# Antibody Fv designs against a sigma-70 region 4 protein

The target is an RNA polymerase sigma-70 region 4 domain-containing protein.

Target sequence: MKNTYQLELNKIENKLVVGSAKLLSKVAEAVNDLQNKKPSTKEKQNLLEEIKVGLKAYQELEVLKLHFKGVPNKTIAIDFGLSEARISQLLKKTKAEWLK

Starting Fv, with the heavy chain (HC) and light chain (LC) each numbered sequentially: VH: QVQLQESGGGLVNLGGSMTLSCVASGFTFSKYAMSWVRQTPEKTLELVAAISDDGSETYYPDTLKGRVTISRDNAKKTLYLQMSSLNFEDTALYYCARAKLFSYLVAYWGQGTTVTVSS VL: DIELTQSPPSLPVSLGDQVSISCRSSQSLQDKYGFRYLHWYLQKPGQSPKLVIYKIVLRDSGVPDRFSGSGSGTDFTLKISRVAAEDLGLYFCSQTLDLLQTFGSGTKLEIK

Structure prediction before any mutation:
């Protein structure tokens, strides 16, 4: 029982670490394109939106990672400049998306 | 300029084995994920294998697992594909391919090396 | 398994024509964050494939602006506003939603 529970926690943490790395790679790809591909005005807007969405999703996943490490919501809220209520909302959303 | 030079193709007997090589130049090889993609005589494109920039992660289609191995030597700027238990469906033009930076999206293709499986 | 269906399989054209090539996916190629995973390649006769459009709408470096990509969800289009001789060849759509990239069946753009 204890080993099974710890294996499930390790799988969750690995999934979140892998997911964060993938989101950051998407952001890095878009930033590289902005710097090196000479995009048109329309293409720039697409790349900027991709960066904004990716950073938001990355932040939400980082909040979830801290939660699983046992960091209190108040501390997470201070570190991210958000309310505790907003952290609670993000955790509910992000758990539903990542921990089905 | 980016160059990918494949070699090691040729005629192989049914059930045989072969190793393909790809020498890269004109870019920082160790920063890019790499892939092997094959094109059948019917012109169908199929990913054969992909490998991360540092070689720590490899990916294969389920239909090829167990008989195909991708590897890389970043010091020699060389990508490898080992193939075994070859059958007629493995007859194809095999491309070495470089992904876009920070992804596995194939973005640059070599000229290819032909593998022909015969009886 | 994500299936990519291209139409038409062959597209006879005259130089200067405006043409559209269609690609349909069995699944959405935009994830829950809106990231896009549909790409287009051109293989000119006797040459290796080259990336033309990625993430539905972005032209790769050196691709002329007569090429444009559009679509969302499961339906995607590559448009060429004035077909030139160098645009002839085999067009593939491709997806990277699954880590293992796959390719569509192809559309051959050729002279009537």
């Amino acid at each position: 029982m204890k080993n099974t529970y710890q294996l499930e926690l390790n799988k969750i943490e690995n999934k979140l670490v892998v997911g964060s790395a993938k989101l950051l790679s998407k952001v890095a790809e878009a930033v590289n394109d902005l710097q090196n591909k000479k995009p048109s005005t329309k293409e720039k807007q697409n790349l900027l939106e991709e960066i904004k969405v990716g950073l938001k999703a990355y932040q939400e996943l980082e909040v979830l990672k801290l939660h699983f490490k046992g960091v209190p919501n108040k501390t997470i809220a201070i570190d991210f400049g958000l309310s505790e209520a907003r952290i609670s909302q993000l955790l509910k959303k992000t758990k539903a998306e990542w921990l089905k | 300029q980016v160059q990918l030079q494949e070699s090691g193709g040729g005629l192989v007997n049914l059930g045989g084995s072969m190793t393909l090589s790809c020498v890269a130049s004109g870019f920082t090889f160790s920063k890019y994920a790499m892939s092997w993609v094959r094109q059948t005589p019917e012109k169908t494109l199929e990913l054969v294998a992909a490998i991360s920039d540092d070689g720590s992660e490899t990916y294969y289609p389920d239909t090829l697992k167990g008989r195909v191995t991708i590897s890389r030597d970043n010091a020699k700027k060389t990508l490898y594909l080992q193939m075994s238990s070859l059958n007629f469906e493995d007859t194809a033009l095999y491309y070495c391919a470089r992904a876009k930076l920070f992804s596995y999206l194939v973005a640059y293709w070599g000229q290819g090396t032909t593998v022909t499986v015969s009886s | 398994d994500i299936e990519l269906t291209q139409s038409p399989p062959s597209l006879p054209v005259s130089l200067g024509d405006q043409v559209s090539i269609s690609c349909r996916s069995s699944q959405s190629l935009q994830d829950k964050y809106g990231f896009r995973y549909l790409h287009w390649y051109l293989q000119k006769p006797g040459q290796s494939p080259k990336l033309v459009i990625y993430k539905i709408v972005l032209r790769d470096s050196g691709v002329p602006d007569r090429f444009s990509g559009s679509g969302s969800g499961t339906d995607f289009t590559l448009k060429i506003s004035r077909v030139a001789a160098e645009d002839l060849g085999l067009y593939f759509c491709s997806q990277t939603l699954d880590l293992l990239q796959t390719f569509g069946s192809g559309t051959k753009l050729e002279i009537k």

All structures and changes in binding described here are computed from predicted interfaces rather than measured.

## CDR-L1, CDR-L2 and the neighboring H3 loop

The first mutant combines HC L101D, LC Y33R and LC Y37D, and it underperforms the starting design in silico by a wide margin. No reliable binding pose emerges. In the starting design, LC Y33 rests against target L23 and A57 and hydrogen-bonds to target W98, while LC Y37 lies against target K26. Charged side chains are probably poor replacements for these rings. HC L101 only grazes target E29 and N32, but an aspartate there could be repelled by E29. The three effects cannot be separated, and the starting design remains the current lead.

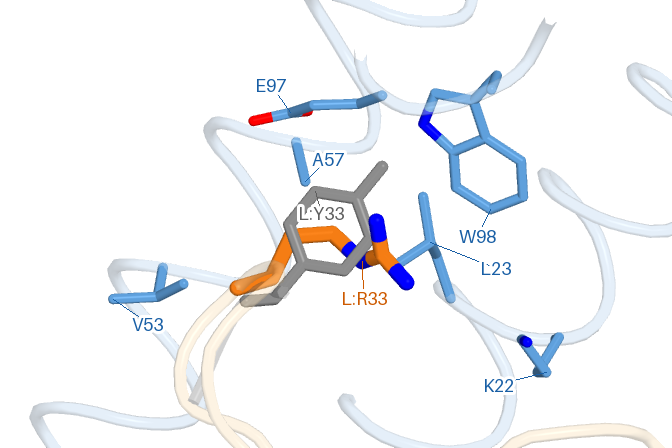
LC Y33R near target L23, A57 and W98, with the old side chain in gray, the new one in orange and target residues in blue. The close-ups each come from a single predicted structure, whose polar contacts are dashed; the text goes by what most predictions agree on, which may be fewer bonds.

HC S103R, LC K55H and LC S61Q together also fall far short in silico, leaving the model unable to place the antibody with confidence. In the current lead, LC K55 forms salt bridges with target E29 and E50. Histidine is shorter and mostly uncharged at neutral pH, so it is unlikely to link these carboxylates. The serines make only marginal contact, HC S103 with target E29 and LC S61 with target K37, though larger side chains at either could add crowding.

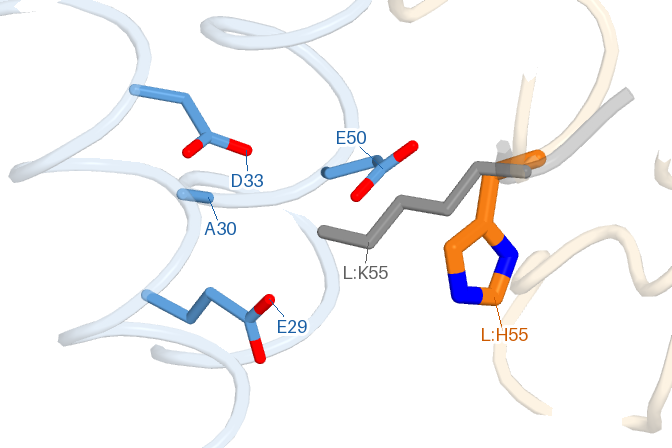
LC K55H with target E29, D33 and E50.

A mutant carrying LC F35W, LC D60Q and LC S61Q underperforms in silico. The tryptophan preserves the contacts of LC F35 with target K26, E50 and G54, reaches target L23 and hydrogen-bonds to the backbone of target E50. LC R36 also gains a salt bridge to E50. However, the salt bridge from LC D60 to target K37 disappears, and neither glutamine keeps steady contact. Losing that charge pair may outweigh the gains, or the larger ring may fit less well than its contacts suggest.

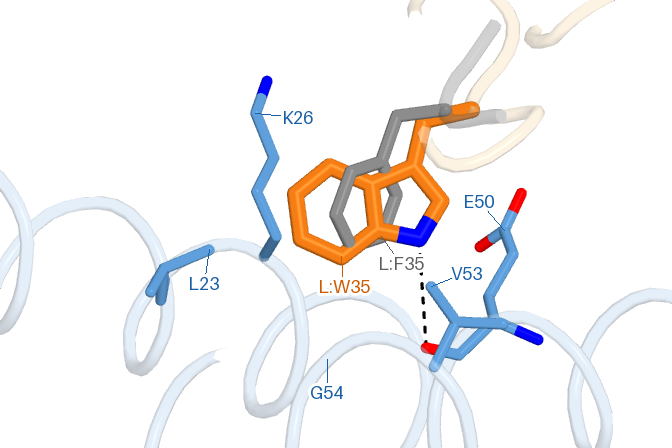
LC F35W among target L23, K26, E50 and G54.

With LC Y37K, LC Y54N and LC R59F, the design underperforms heavily in silico and has no dependable pose. Each original residue has a distinct partner. LC Y37 touches target K26, where a lysine would meet a like charge. The framework residue LC Y54 leans on target D33 and hydrogen-bonds to it, probably from too far for asparagine to reach. LC R59 holds target E43 through a backbone hydrogen bond and a salt bridge, and phenylalanine cannot supply the latter.

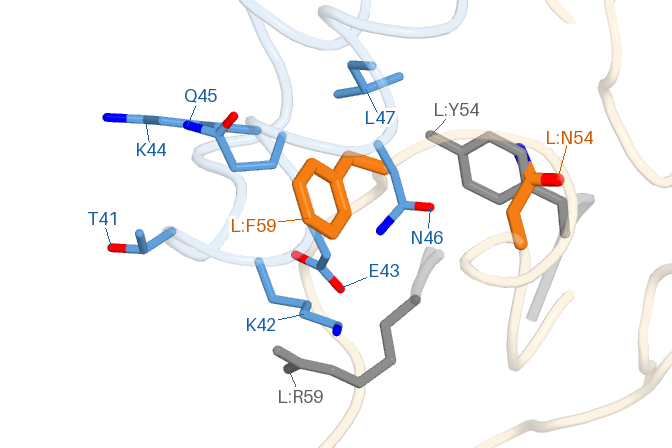
LC R59F and LC Y54N laid onto the current lead's pose, with target E43, K44, N46 and L47.

## Aromatic and aliphatic contacts in H3, L1 and L2

HC F102N, made alone, underperforms sharply in silico. The phenylalanine in CDR-H3 lies across target A28, E29 and N32 on the face of a helix, and with asparagine the predicted pose becomes uncertain. A broad ring can cover the alanine and the carbon portions of its polar neighbors, which a small amide cannot. This coverage appears central to the modelled interface.

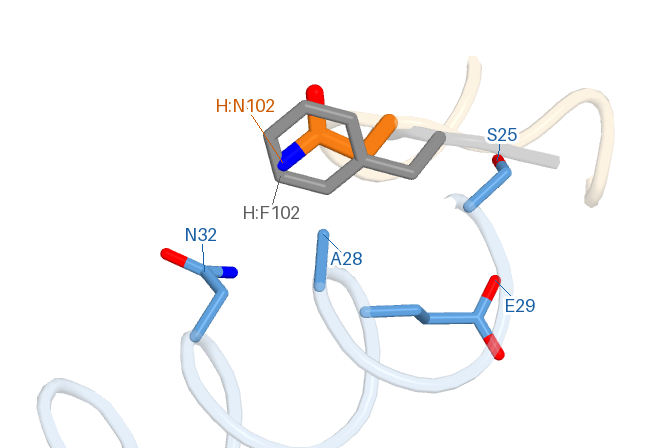
HC F102N against target S25, A28, E29 and N32.

The single substitution LC F35Q likewise brings a large drop in silico, with no trustworthy pose. LC F35 sits against target K26, E50 and G54. Glycine has no side chain and so leaves room for a flat ring against the helix, while the stems of lysine and glutamate offer further nonpolar surface. Flexible, polar glutamine probably fills this space poorly.

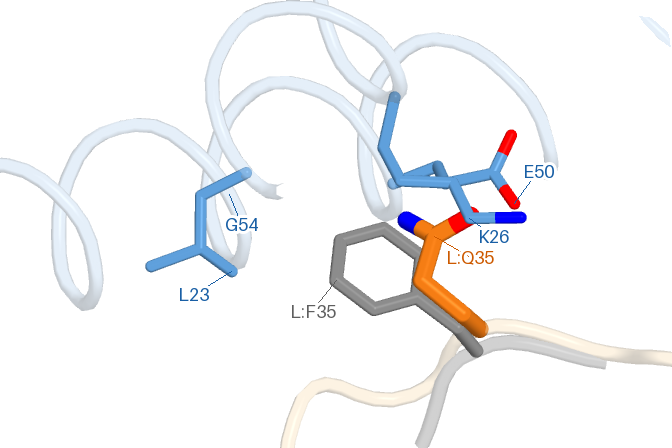
LC F35Q laid onto the current lead's pose, near target L23, K26, E50 and G54.

Combining LC R36Q, LC Y54P and LC R59E gives a mutant that underperforms severely in silico and cannot be positioned reliably. The charge reversal at LC 59 would set a glutamate against target E43, the arginine's former partner. Proline at LC 54 removes the ring and hydroxyl that meet target D33 and may distort the backbone. Glutamine might retain the hydrogen bond from LC R36 to target N46, but there is no firm structure in which to check.

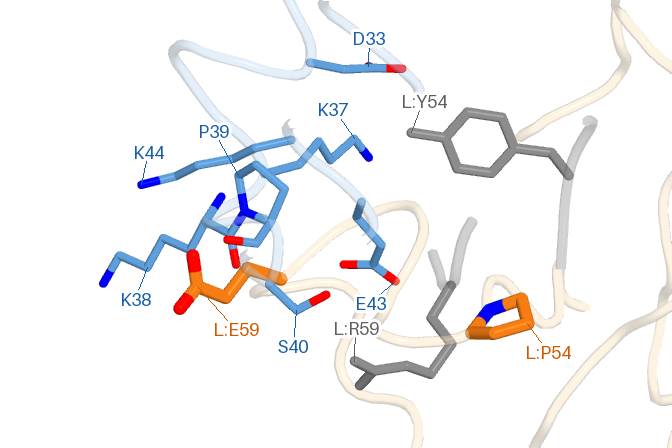
LC R59E and LC Y54P laid onto the current lead's pose, with target D33, K37 and E43.

Within CDR-L1, the set LC Y33V, LC F35N and LC R36Y underperforms greatly in silico. Its placement on the target is unresolved. Valine cannot reproduce the hydrogen bond from LC Y33 to target W98, and tyrosine changes the residue facing target N46. Asparagine at LC 35 resembles the earlier glutamine, which was enough to unsettle the pose alone.

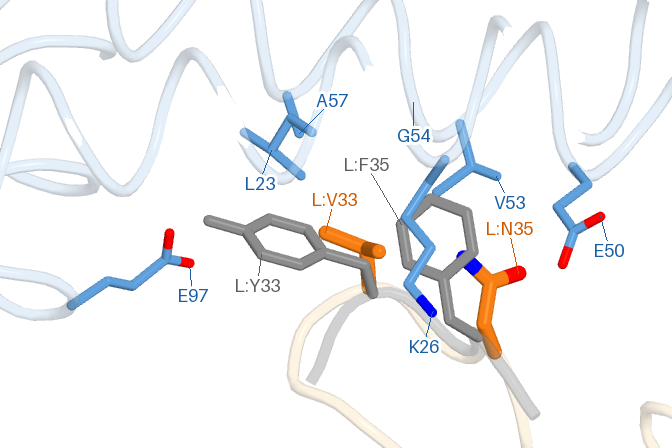
LC Y33V and LC F35N laid onto the current lead's pose, near target L23, K26, E50, G54 and A57.

The more conservative trio LC F35L, LC Y37F and LC S61N still lands far below the current lead in silico, without a convincing pose. Leucine keeps LC 35 hydrophobic but lacks a flat face to present to target G54. Phenylalanine at LC 37 drops the hydroxyl from the ring beside target K26, and LC S61 has little contact to lose. Shape or the hydroxyl may matter, but this mutant isolates neither.

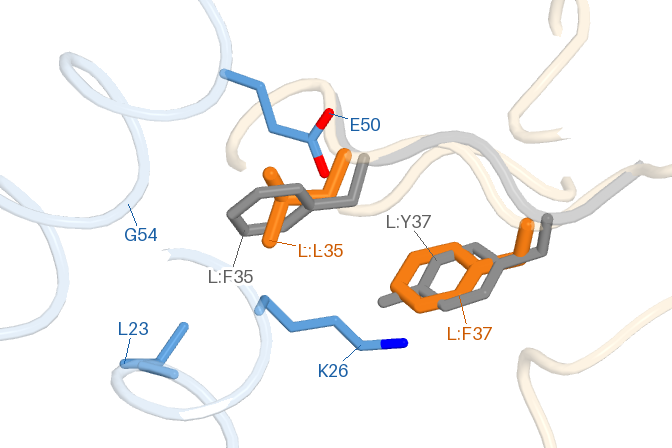
LC F35L and LC Y37F with target L23, K26, E50 and G54.

On its own, LC L58K underperforms drastically in silico. The leucine in CDR-L2 nestles against target E43 and L47, and the lysine mutant yields no credible pose. Although nearby glutamates might seem to invite a positive charge, the result suggests that nonpolar contact around L47 counts for more.

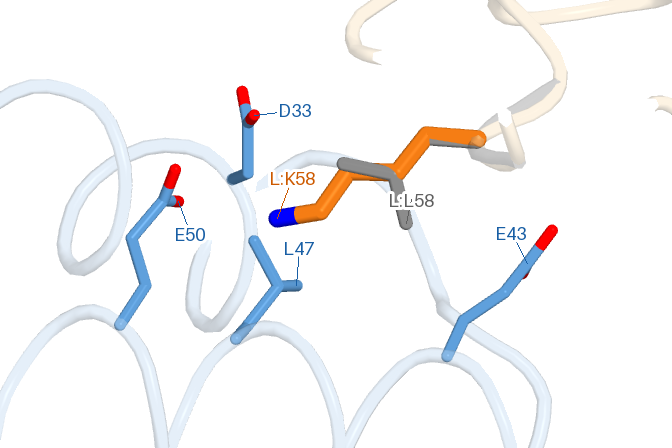
LC L58K laid onto the current lead's pose, near target E43, L47 and E50.

Next come LC K32P, LC F35Y and LC S61G, which jointly underperform by a large margin in silico. Again the model settles on no pose. LC K32 hydrogen-bonds to the backbone of target E97, and proline could both remove that bond and bend the loop. Tyrosine retains the ring at LC 35 but adds a hydroxyl that may not fit near target G54, while glycine could loosen CDR-L2. The loss cannot be assigned to the tyrosine alone.

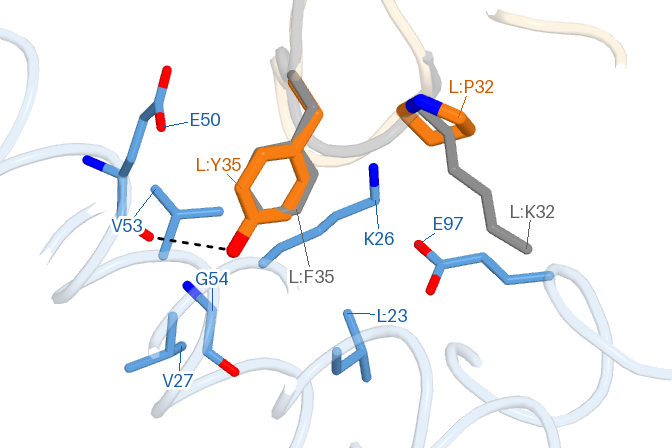
LC F35Y and LC K32P with target K26, E50, G54 and E97.

## The acidic patch and the heavy-chain loops

HC K100R outperforms the starting design in silico. The lysine lies against target E29 and forms a salt bridge with target D33. Arginine keeps these contacts and adds a salt bridge to E29, plausibly because its broad guanidinium group can serve both carboxylates. The like charge of target K37 remains close, and elsewhere LC F35 picks up contact with target L23. This mutant becomes the current lead.

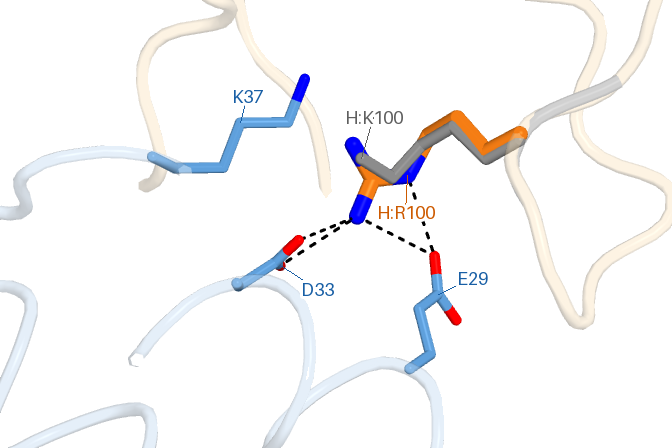
HC K100R with target E29, D33 and K37.

LC V57I performs on a par with the current lead in silico. Valine only brushes target E43 and N46, whereas the longer isoleucine settles against N46. That small extra contact with a polar residue seems to be worth little, and the substitution is not carried forward here.

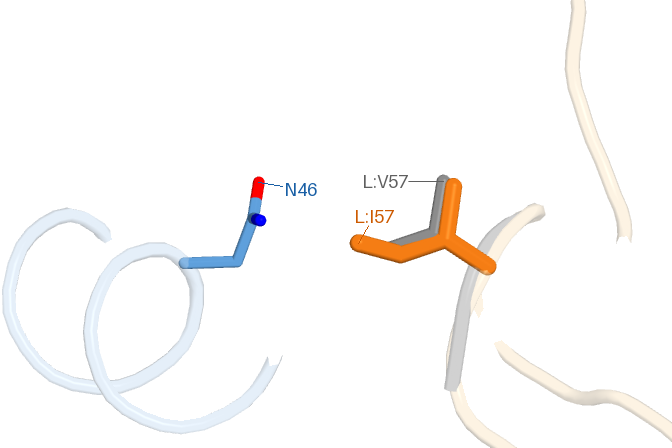
LC V57I beside target N46.

A mutant with HC R100Y, LC K32H and LC F35D underperforms steeply in silico and loses any well-defined pose. Tyrosine gives up the salt bridges from HC R100 to target E29 and D33, and histidine may not reach target E97 as LC K32 does. Aspartate replaces the ring that now covers target L23, K26, E50, V53 and G54, bringing a negative charge close to E50. Any of these could contribute.

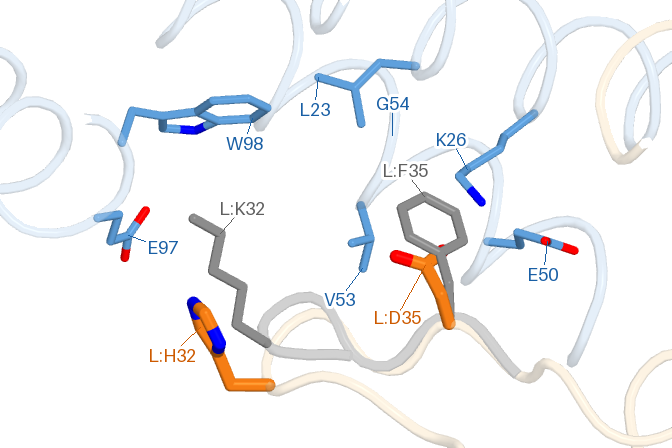
LC F35D and LC K32H laid onto the current lead's pose, with target K26, E50, V53, G54 and E97.

Three heavy-chain substitutions, HC D53P, HC F102Y and HC Y104P, together outperform the current lead in silico. The contacts do not explain why. HC Y102 covers target A28, E29 and N32 just as phenylalanine does, and HC 53 and HC 104 have no steady target contact before or after. The prolines may stiffen CDR-H2 and CDR-H3 in useful shapes, but that is conjecture. All three pass into the current lead.

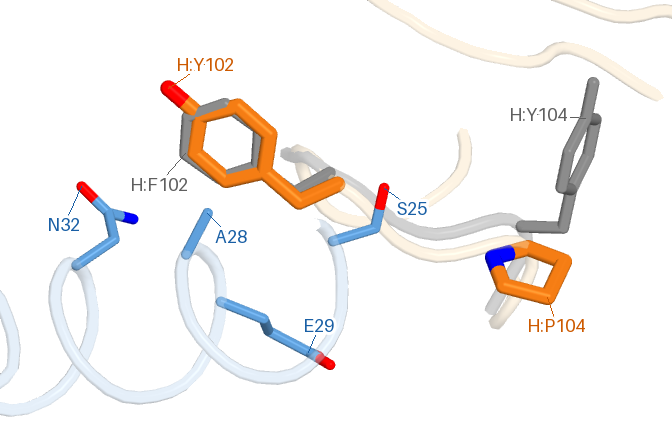
HC F102Y and HC Y104P with target S25, A28, E29 and N32.

HC Y102F, HC S103A and LC Y33W make a mutant that roughly matches the current lead in silico. The restored phenylalanine keeps the same contacts and adds target S25, while HC A103, like the serine, scarcely meets target E29. Tryptophan at LC 33 rests against target W98 but gives up the tyrosine's contact with target A57 and its hydrogen bonds to target E97 and W98. Either ring seems acceptable at both aromatic positions, although gains and losses could be cancelling. The current lead is unchanged.

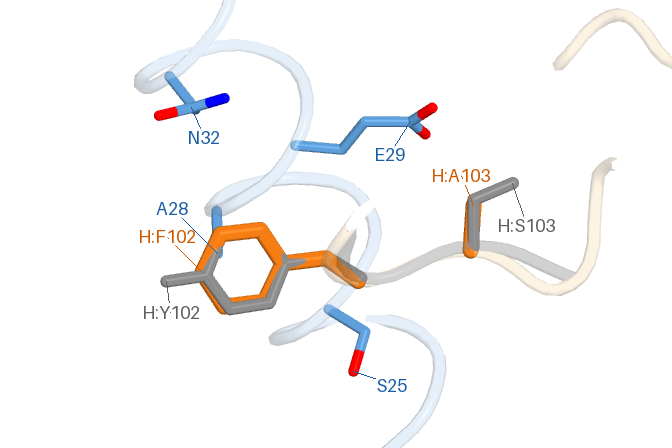
HC Y102F and HC S103A near target S25, A28, E29 and N32.

## LC 58 and the surrounding light-chain contacts

LC Y33H, LC Y54R and LC L58F together underperform in silico. Histidine touches target V53 in place of A57 and loses the hydrogen bonds to target E97 and W98. LC R54 trades the tyrosine's close contact and hydrogen bond with target D33 for a salt bridge, and LC F58 meets target E43 and L47 as leucine does. Other contacts also lapse: LC F35 with target L23, LC R36 with target N46, and the salt bridge from LC K55 to target E29. The new charge pair apparently does not compensate, and none of these substitutions is kept.

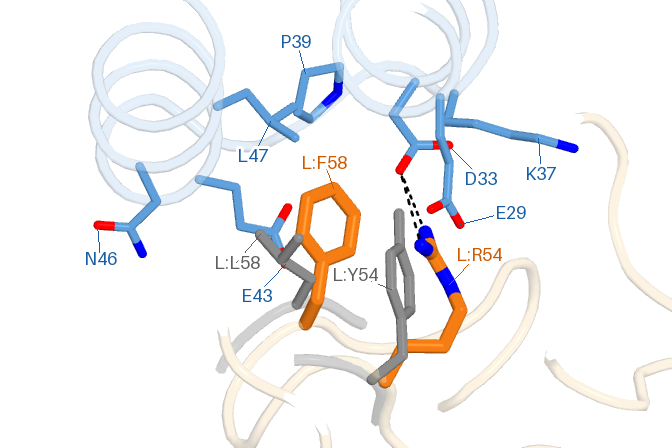
LC L58F and LC Y54R with target E29, D33, E43 and L47.

The combination of LC K32R, LC V57I and LC L58Y outperforms the current lead in silico. LC Y58 keeps the leucine's contacts with target E43 and L47, extends to N46 and E50, and hydrogen-bonds to the L47 backbone and to E50. LC R32 rests against target E97, which the lysine only skims in the current lead, and LC I57 again meets target N46. LC F35 gains target G54 but loses L23, LC R36 loses its hydrogen bond to target N46, and LC K55 sits less closely against target E50 while keeping the salt bridge.

Since LC V57I was neutral alone and phenylalanine at LC 58 added no contacts, the tyrosine with its hydroxyl is a plausible source of the gain. No mutant separates it from LC K32R, however. All three substitutions are retained.

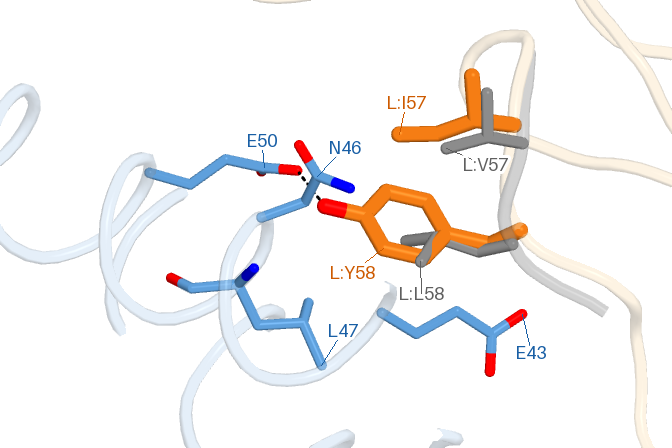
LC L58Y and LC V57I with target E43, N46, L47 and E50.

## The interface as a whole

This last mutant is the best design overall, and it far outperforms the starting design in silico, with a confidently predicted interface. It carries HC D53P, HC K100R, HC F102Y, HC Y104P, LC K32R, LC V57I and LC L58Y.

Its sequence: VH: QVQLQESGGGLVNLGGSMTLSCVASGFTFSKYAMSWVRQTPEKTLELVAAISPDGSETYYPDTLKGRVTISRDNAKKTLYLQMSSLNFEDTALYYCARARLYSPLVAYWGQGTTVTVSS VL: DIELTQSPPSLPVSLGDQVSISCRSSQSLQDRYGFRYLHWYLQKPGQSPKLVIYKIIYRDSGVPDRFSGSGSGTDFTLKISRVAAEDLGLYFCSQTLDLLQTFGSGTKLEIK

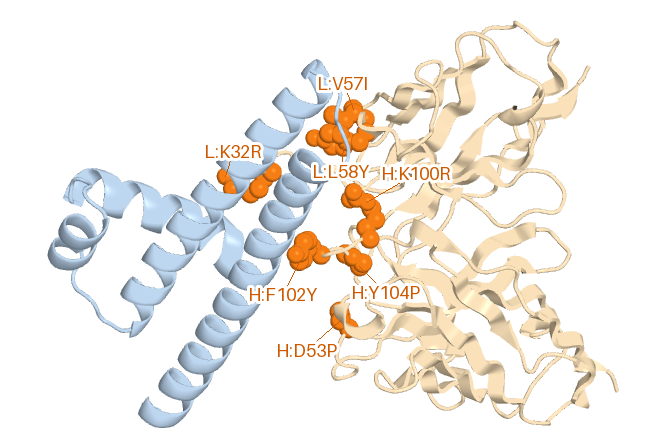
The whole final complex, with the target in pale blue, the binder in pale orange and side chains that differ from the start as orange spheres.

The predictions favor a binder that lays rings against the target's helices and offers positive charges to its acidic side chains. HC 102 needs an aromatic residue, phenylalanine or tyrosine, over target A28, E29 and N32. LC 35 does best with phenylalanine against target K26, E50, V53 and G54, and every mutant that changes it underperforms, though only glutamine is tested alone. At LC 58, tyrosine appears to suit the surface around target L47, combining nonpolar contact with hydrogen bonds.

For the acidic patch, the model prefers arginine at HC 100, paired with target E29 and D33, and supports keeping lysine at LC 55 between target E29 and E50. The best design also keeps LC Y33 bonded to target E97 and W98, LC Y37 to target K26, LC Y54 to target D33 and LC R59 to target E43. Evidence for these retained residues is less direct, since they are changed only in combination.

The predictions argue against small polar residues at HC 102, polar or charged ones at LC 35, lysine at LC 58, and probably new acidic groups facing the target's glutamates. Added contacts alone do not ensure stronger predicted binding, and the aromatic contacts are best preserved while their surroundings are refined.